Q: What surface does this minibinder cover on its target, a bacterial flavodoxin-like domain-containing protein? Here are the sequences.

Target: MADRILVTYASRTGSTIGVAQAIAATLTEQGMQVDVIPMPDVKELNLYKAVIAGSAIQGGVWLPEAMHFLQKHRAALNQRPFAAFLVCMTLAMGGGKYREHVSTWMQPVRSLVKTRSEGLFAGALDIKKIPSLGDRIKFRLSVIFRIWEEGDHRDWNAIRIWASALPKLLL

Starting binder: SFKVILLIALLLFLSPIGDPDDDDDDDEIEEKIVEAVKKVMEENGGELTDEEKDEMLKFMDMMGVNQN

Structure prediction before any mutation:
């Protein structure tokens, strides 16, 4: 009987999963029924009143599997309220300097599905968990050059504030 | 900038670095490369300026070095 909401995500190292879970927890605390499902595992959208979808960023765009999800479900997503979020290390570079630039990374999403809200969130970097030697070296160099710092840069209060505003925008 | 060009050259040199299954040797290789880059940075004026960081960020985004 309660409105059922999908929170769906694509992630490579797991920090985006934690953001999706925090969004879902916030909505559940407000009395909603929320499913949290990885994008490849989503089968159909007809049971959801609204969809919240988010992806890690690679190369200034959502992950390929996330863009595939939007393309596959485009019609169903445009028939219901939709909010998008992204998670990127670029926003861990302090002071909000890059927020306008990062917001342009939502443009491919906007071209496929009308968004009612967009969340832009910093991610986390734990180099020890990266399996590829080449990628570990690249990320270590990024820390040495002070592009960003290793660690968890997620702002849980900002995530909860964004999520708490979604029912008014989606329902 | 010279530091950004040097970093790009190192990233291209490292692209074919191999299989992650060999952790002990990989850690030693990783540390040697990191130490070499630190030394080159020290010899060429130290930390990147904000402008150089912006240039490097754009390159890193293009190469996919920004994932979560």
């Amino acid at each position: 009987m309660a409105d059922r909401i999908l929170v769906t995500y694509a992630s490579r190292t797991g920090s985006t999963i934690g953001v999706a879970q925090a969004i879902a927890a916030t909505l559940t605390e407000q009395g909603m029924q929320v499913d949290v499902i990885p994008m490849p595992d989503v089968k159909e959208l007809n049971l959801y009143k609204a969809v919240i979808a988010g992806s890690a960023i690679q190369g200034g765009v959502w992950l390929p599997e996330a863009m595939h999800f939007l393309q596959k479900h485009r019609a169903a997503l445009n028939q219901r309220p939709f909010a998008a979020f992204l998670v990127c290390m670029t926003l861990a570079m302090g002071g909000g300097k890059y927020r306008e630039h990062v917001s342009t990374w939502m443009q491919p999403v906007r071209s496929l599905v009308k968004t009612r809200s967009e969340g832009l969130f910093a991610g986390a970097l734990d180099i020890k968990k990266i399996p590829s030697l080449g990628d570990r070296i690249k990320f270590r160099l990024s820390v040495i050059f002070r592009i960003w710092e290793e660690g968890d840069h997620r702002d849980w209060n900002a995530i909860r504030i964004w999520a708490s505003a979604l029912p008014k925008l989606l329902l | 900038s010279f530091k950004v060009i040097l970093l790009i050259a190192l990233l291209l040199f490292l692209s074919p670095i191999g299989d992650p299954d060999d952790d002990d040797d990989d850690d030693e290789i990783e540390e040697k490369i990191v130490e070499a880059v630190k030394k080159v940075m020290e010899e060429n004026g130290g930390e990147l300026t904000d402008e150089e960081k912006d240039e490097m960020l754009k390159f890193m985004d293009m190469m996919g070095v920004n994932q979560n």

A: The binder's first two helices lie against the target's largely hydrophobic stretch from Leu133 to Phe145. Its third helix reaches the target's Tyr98, Trp105 and Trp148, and its tail extends toward Thr13 and Ser15. All structures and binding effects here are computed, not measured. Each mutant is compared with the template, the best design so far.

Q: What do L57E and N68H do?

A: The mutant is predicted to bind more weakly. It has no reliable modelled pose. Binder Leu57 sits against the target's Thr90, Met93, Tyr98 and Trp148, probably a poor place for a charge. Replacing the terminal Asn68 also risks its hydrogen bond to the target's Ser15.

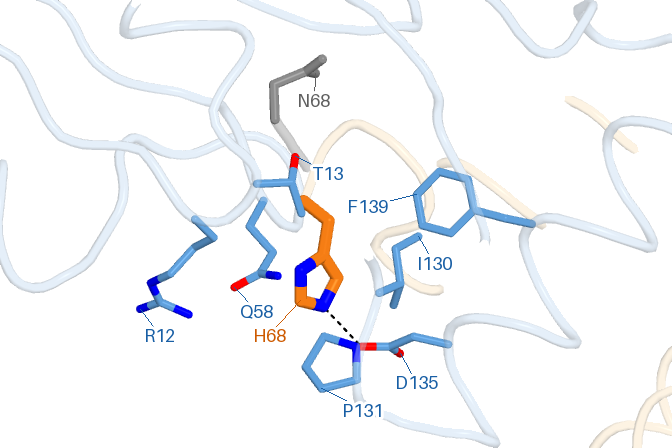
N68H is shown near target Arg12, Thr13 and Phe139, with the old side chain gray, the new one orange and target residues blue. The close-ups each come from a single predicted structure, whose polar contacts are dashed; the text goes by what most predictions agree on, which may be fewer bonds.

Q: And N66M with N68A?

A: Predicted binding is about the same, so the template stays. In the tail, Met66 trades hydrogen bonds with the target's Met89 and Thr90 for packing on its Arg12 and Gln58. Ala68 keeps only the contact with target Val87, while binder Val65 gains a backbone bond to target Gly59, perhaps compensating.

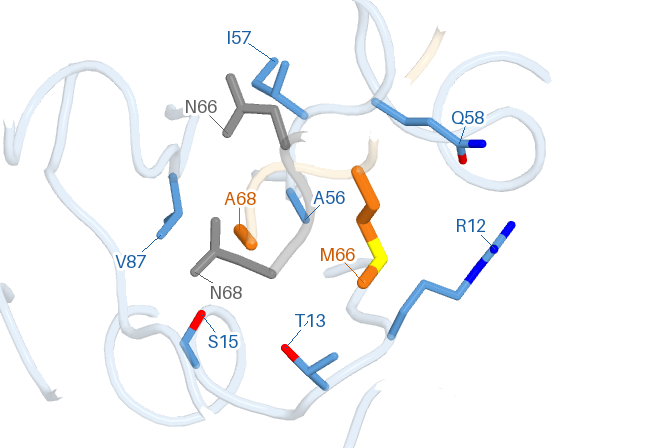
N66M and N68A are shown with target Arg12, Gln58 and Val87.

Q: How about K53M and M60I, in the third helix?

A: This pair is predicted to bind more weakly. The new placement is uncertain. Binder Lys53 hydrogen-bonds to the backbone of target Arg146, which methionine's side chain cannot do. Branched isoleucine may also fit less well than Met60 among the target's Ser142, Ile147 and Trp148.

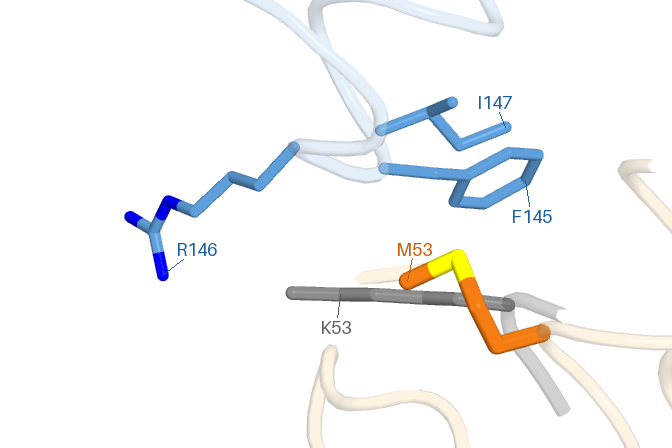
K53M is shown with target Phe145, Arg146 and Ile147.

Q: What about N66E with N68Q?

A: Predicted binding hardly changes. Binder Glu66 forms a salt bridge with the target's Arg12 but lies near its like-charged Asp135, and Gln68 hydrogen-bonds to target Thr13. These may just offset the asparagines' lost bonds.

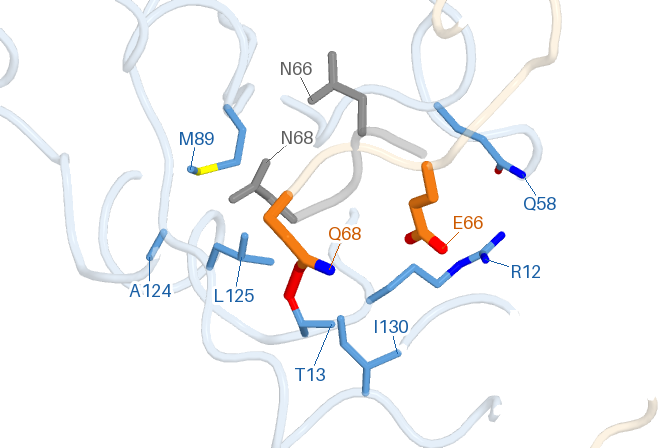
N66E and N68Q are shown with target Arg12, Thr13 and Leu125.

Q: What happens with D26W and E30D, in the second helix?

A: The mutant is expected to bind more weakly, and its pose is unresolved. Binder Glu30 forms salt bridges with the target's Arg136 and Arg140, which a shorter aspartate may struggle to reach. Tryptophan also adds considerable bulk beside target Leu133.

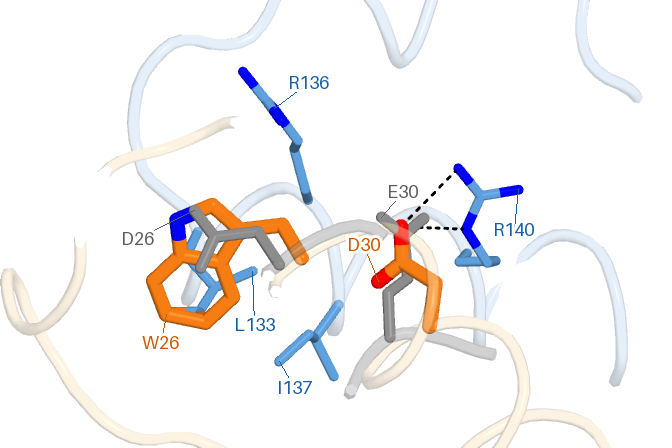
D26W and E30D are shown with target Leu133, Arg136 and Arg140.

Q: And E30D with D61F?

A: This too is predicted to bind more weakly. No dependable pose emerges. The recurrence casts suspicion on E30D without isolating it, since phenylalanine also replaces the binder's acid beside target Trp105.

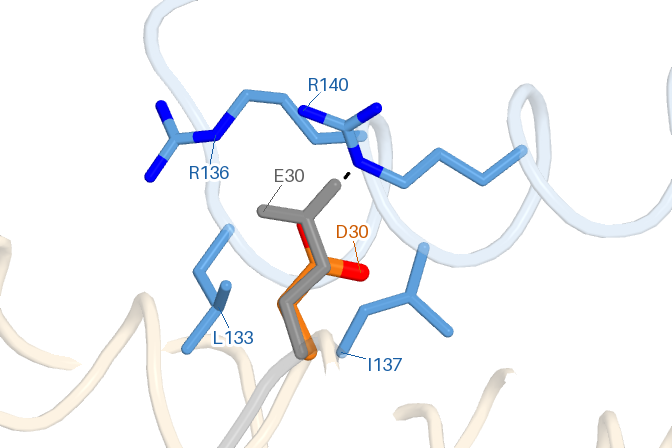
E30D is shown with target Arg136, Ile137 and Arg140.

Q: What do V37E and N66S do?

A: They are predicted to make the binder hold more weakly, with no clear docking position. Binder Val37 rests on the target's Leu141 and Phe145, where burying a charge is probably costly. Serine could contribute, although position 66 has accepted other replacements.

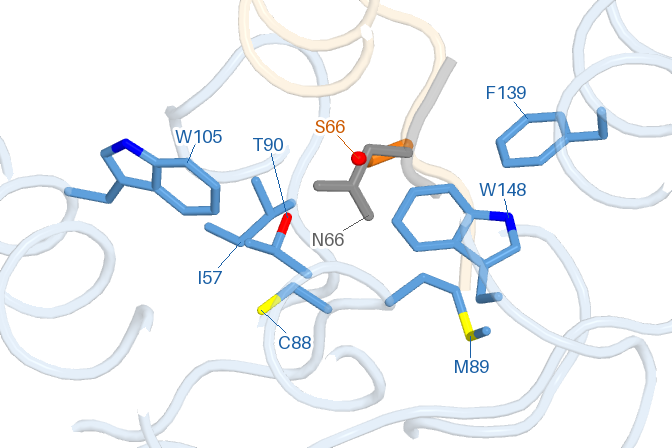
N66S is shown with target Met89, Thr90 and Trp105.

Q: How about E31A and G64L?

A: Predicted binding is essentially unchanged. Binder Ala31 gives up a salt bridge to target Arg140, while Leu64 adds packing on the target's Lys138 and Phe139. The effects may cancel, or both may be small.

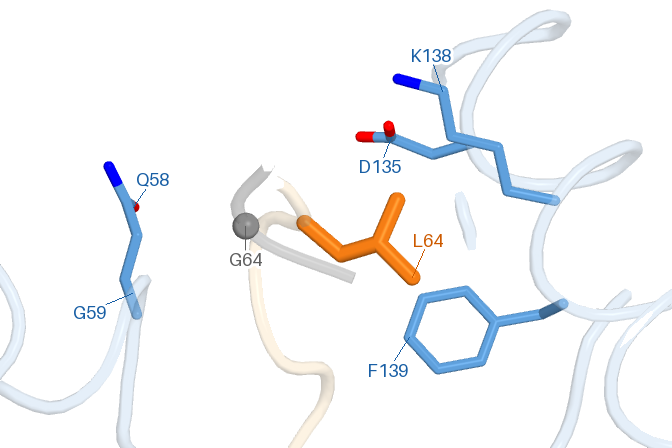
G64L is shown with target Lys138 and Phe139.

Q: What about L7F with D61E?

A: This mutant is predicted to bind far more tightly and becomes the template. In the first helix, Leu7 touches only the target's Phe145, whereas the larger Phe7 also reaches its Leu141 and Ile147. Binder Leu6 and Leu10 join that patch. In the third helix, Glu61 keeps the packing on target Trp105 and adds hydrogen bonds to it and His101, plausibly through its extra length. Either substitution, or both, could explain the gain.

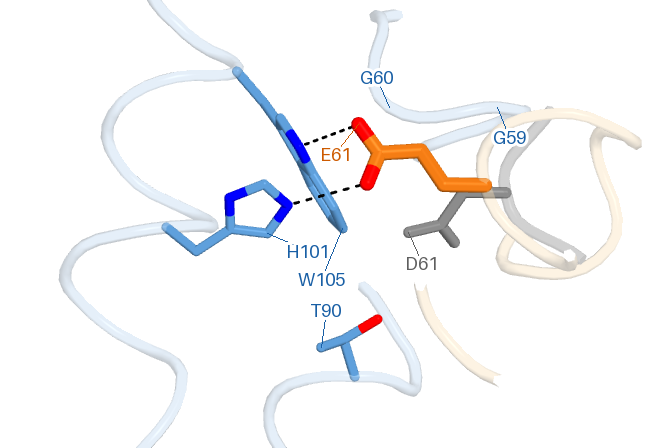
D61E is shown with target Gly60, His101 and Trp105.

Q: And E47M with D50K?

A: The pair is predicted to bind far more weakly. The model cannot place it with confidence. Methionine removes binder Glu47's salt bridge to target Arg146, and Lys50 puts a positive charge near target Lys97. Both plausibly spoil the charge match.

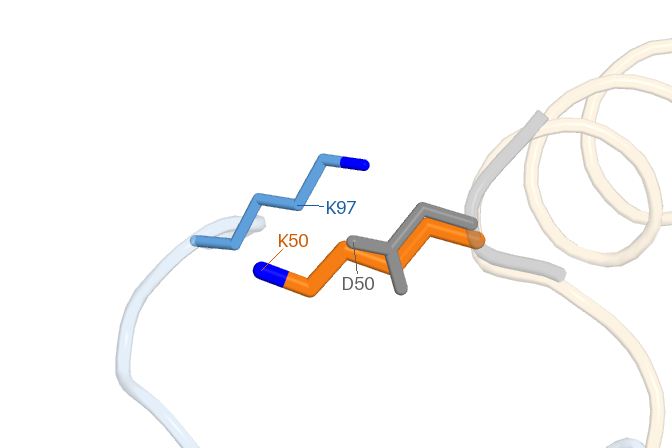
D50K is shown with target Lys97.

Q: What do L6Y and G64H do?

A: The prediction is that they bind more weakly together. Binder Tyr6 only grazes target Phe145, where leucine packs against it. His64 gains contact with the target's Gln58 and Gly59, but the tail shifts, and binder Gln67 loses its backbone bond to target Ile57.

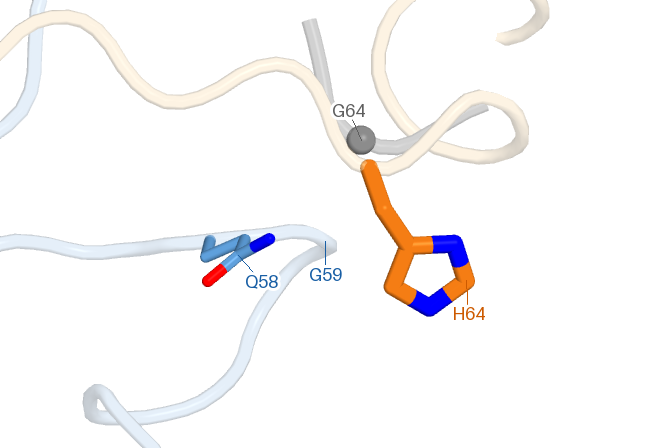
G64H is shown with target Gln58 and Gly59.

Q: How about Q67G and N68Q?

A: Predicted binding stays about level, and the template is kept. Binder Gly67 loses packing on the target's Gln58 and Phe139 but retains the bond to its Ile57, which needs no side chain. Gln68 finds hydrogen bonds with target Thr13 and Ser15.

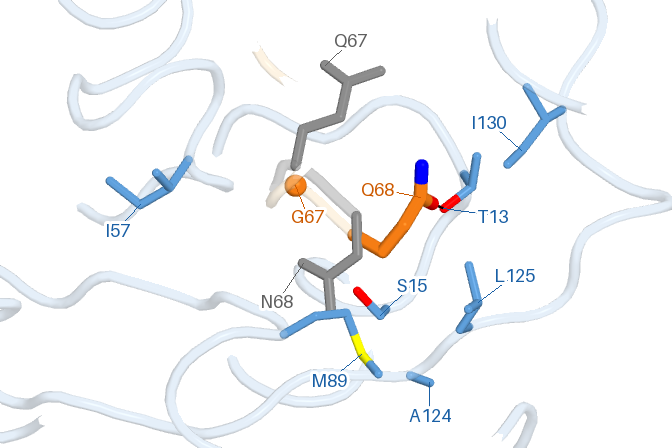
Q67G and N68Q are shown with target Thr13, Ser15 and Ile57.

Q: What happens with D54E and M56L?

A: This mutant is predicted to bind much more weakly. Binder Glu54 keeps the salt bridge to target Lys97 but loses aspartate's hydrogen bond to Tyr98. Leu56 keeps target Ile147 but loses Phe145, as does binder Leu10. Such conservative changes failing suggests that the third helix needs a precise fit.

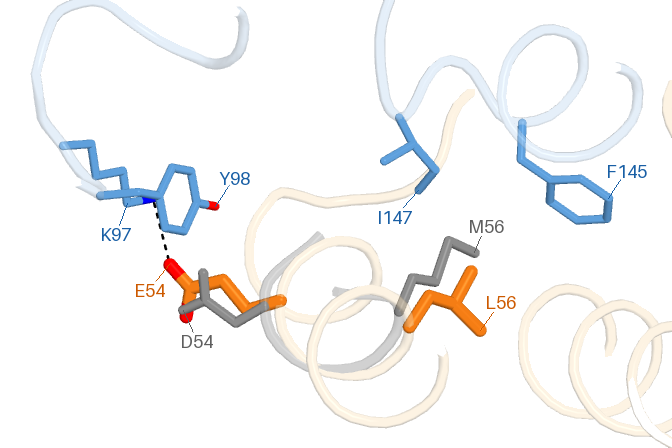
D54E and M56L are shown with target Lys97, Tyr98, Phe145 and Ile147.

Q: And L10A with D27Q?

A: The mutant is predicted to bind more tightly, and both substitutions enter the template. Binder Ala10 keeps target Leu141 but loses Phe145, while Leu11 gains contact with that same Leu141. Position 27 only skims the target before and after. The contacts don't clearly explain the gain.

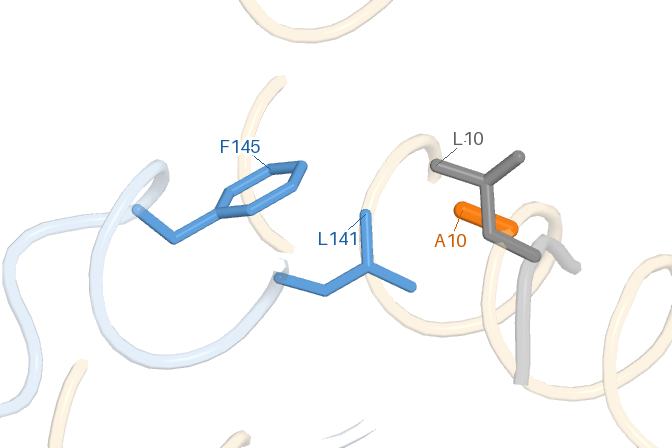
L10A is shown with target Leu141 and Phe145.

Q: What about L6D with Q67M?

A: Together they are predicted to bind far more weakly, leaving no trustworthy pose. Aspartate replaces the leucine against target Phe145 with a charge. Methionine could still make position 67's backbone bond to target Ile57, so L6D seems the likelier cause.

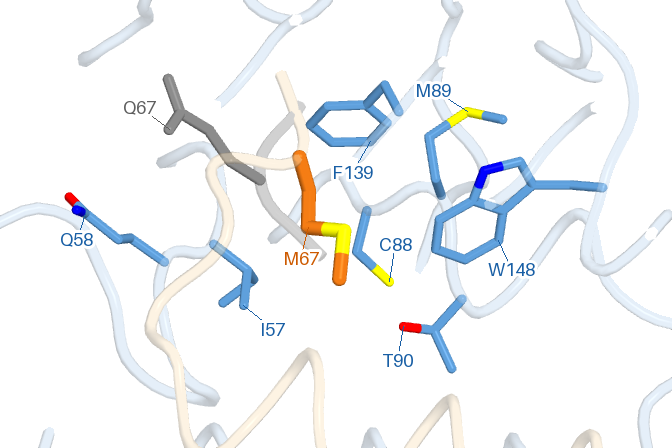
Q67M is shown with target Ile57, Gln58 and Phe139.

Q: What do N66D and N68Q do?

A: They leave predicted binding much as it is. Binder Asp66 turns glancing contacts into packing on the target's Ile57 and Gln58 and a hydrogen bond to Gly59. Gln68 keeps bonds to target Ser15 and Ala124 and adds others to Arg12 and Thr13. These extra tail contacts bring no evident benefit, and the template stands.

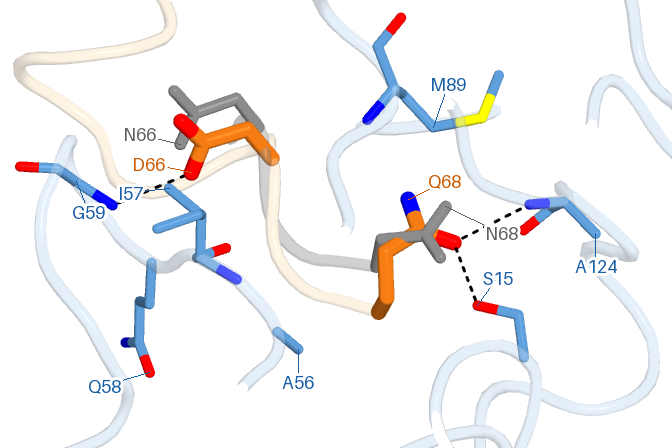
N66D and N68Q are shown with target Ser15, Gln58, Gly59 and Ala124.

Q: How about L11V and V65M?

A: This mutant is predicted to bind more tightly and becomes the template. Binder Val11 largely withdraws from the target's Lys138 and Leu141, while Met65 packs on its Lys138 and Phe139, as valine does. Binder Ile17 gains contact with target Ile137, and Asp50 and Asp54 add contacts with target Lys97 and Tyr98. The binder may settle better overall, but neither substitution can be credited alone.

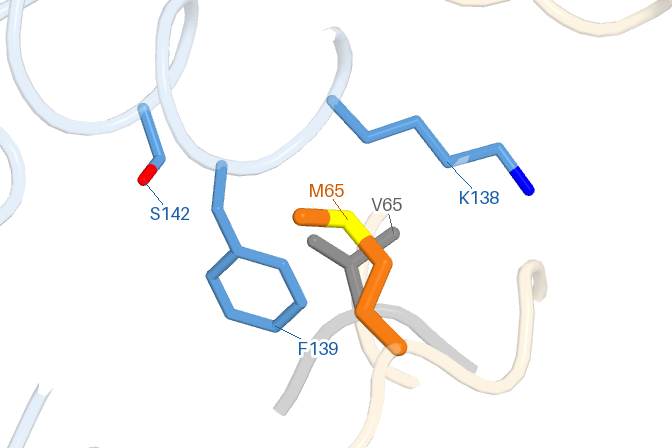
V65M is shown with target Lys138, Phe139 and Ser142.

Q: Which design is best overall?

A: The one carrying L7F, A10 from L10A, L11V, D27Q, D61E and V65M. It is predicted to bind far more tightly than the start, with a confidently modelled interface.

Final binder: SFKVILFIAAVLFLSPIGDPDDDDDDQEIEEKIVEAVKKVMEENGGELTDEEKDEMLKFMEMMGMNQN

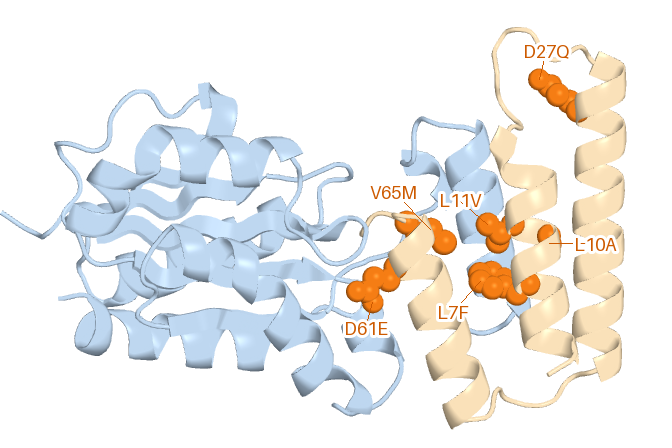
The final complex shows the target in pale blue, the binder in pale orange and the side chains that differ from the start as orange spheres.

Q: What does this target want from a binder?

A: With the caution that substitutions come in pairs, the predictions favor hydrophobic cover over the target's Leu141, Phe145, Ile147 and Trp148, supplied by binder Leu6, Phe7, Val37, Met56 and Met60. Binder Leu57 covers target Met93 and Tyr98, and Met65 covers Lys138 and Phe139. Smaller side chains suit binder positions 10 and 11.

They also favor acids of the appropriate length: binder Glu47 for target Arg146, Asp50 and Asp54 for Lys97 and Tyr98, Glu61 for His101 and Trp105, and probably Glu30 near Arg140. Tail positions 66 to 68 accept several side chains without predicted gain. The predictions argue against charges at binder positions 6, 37 and 57, a positive residue facing target Lys97, and assuming that similar side chains are interchangeable in the third helix.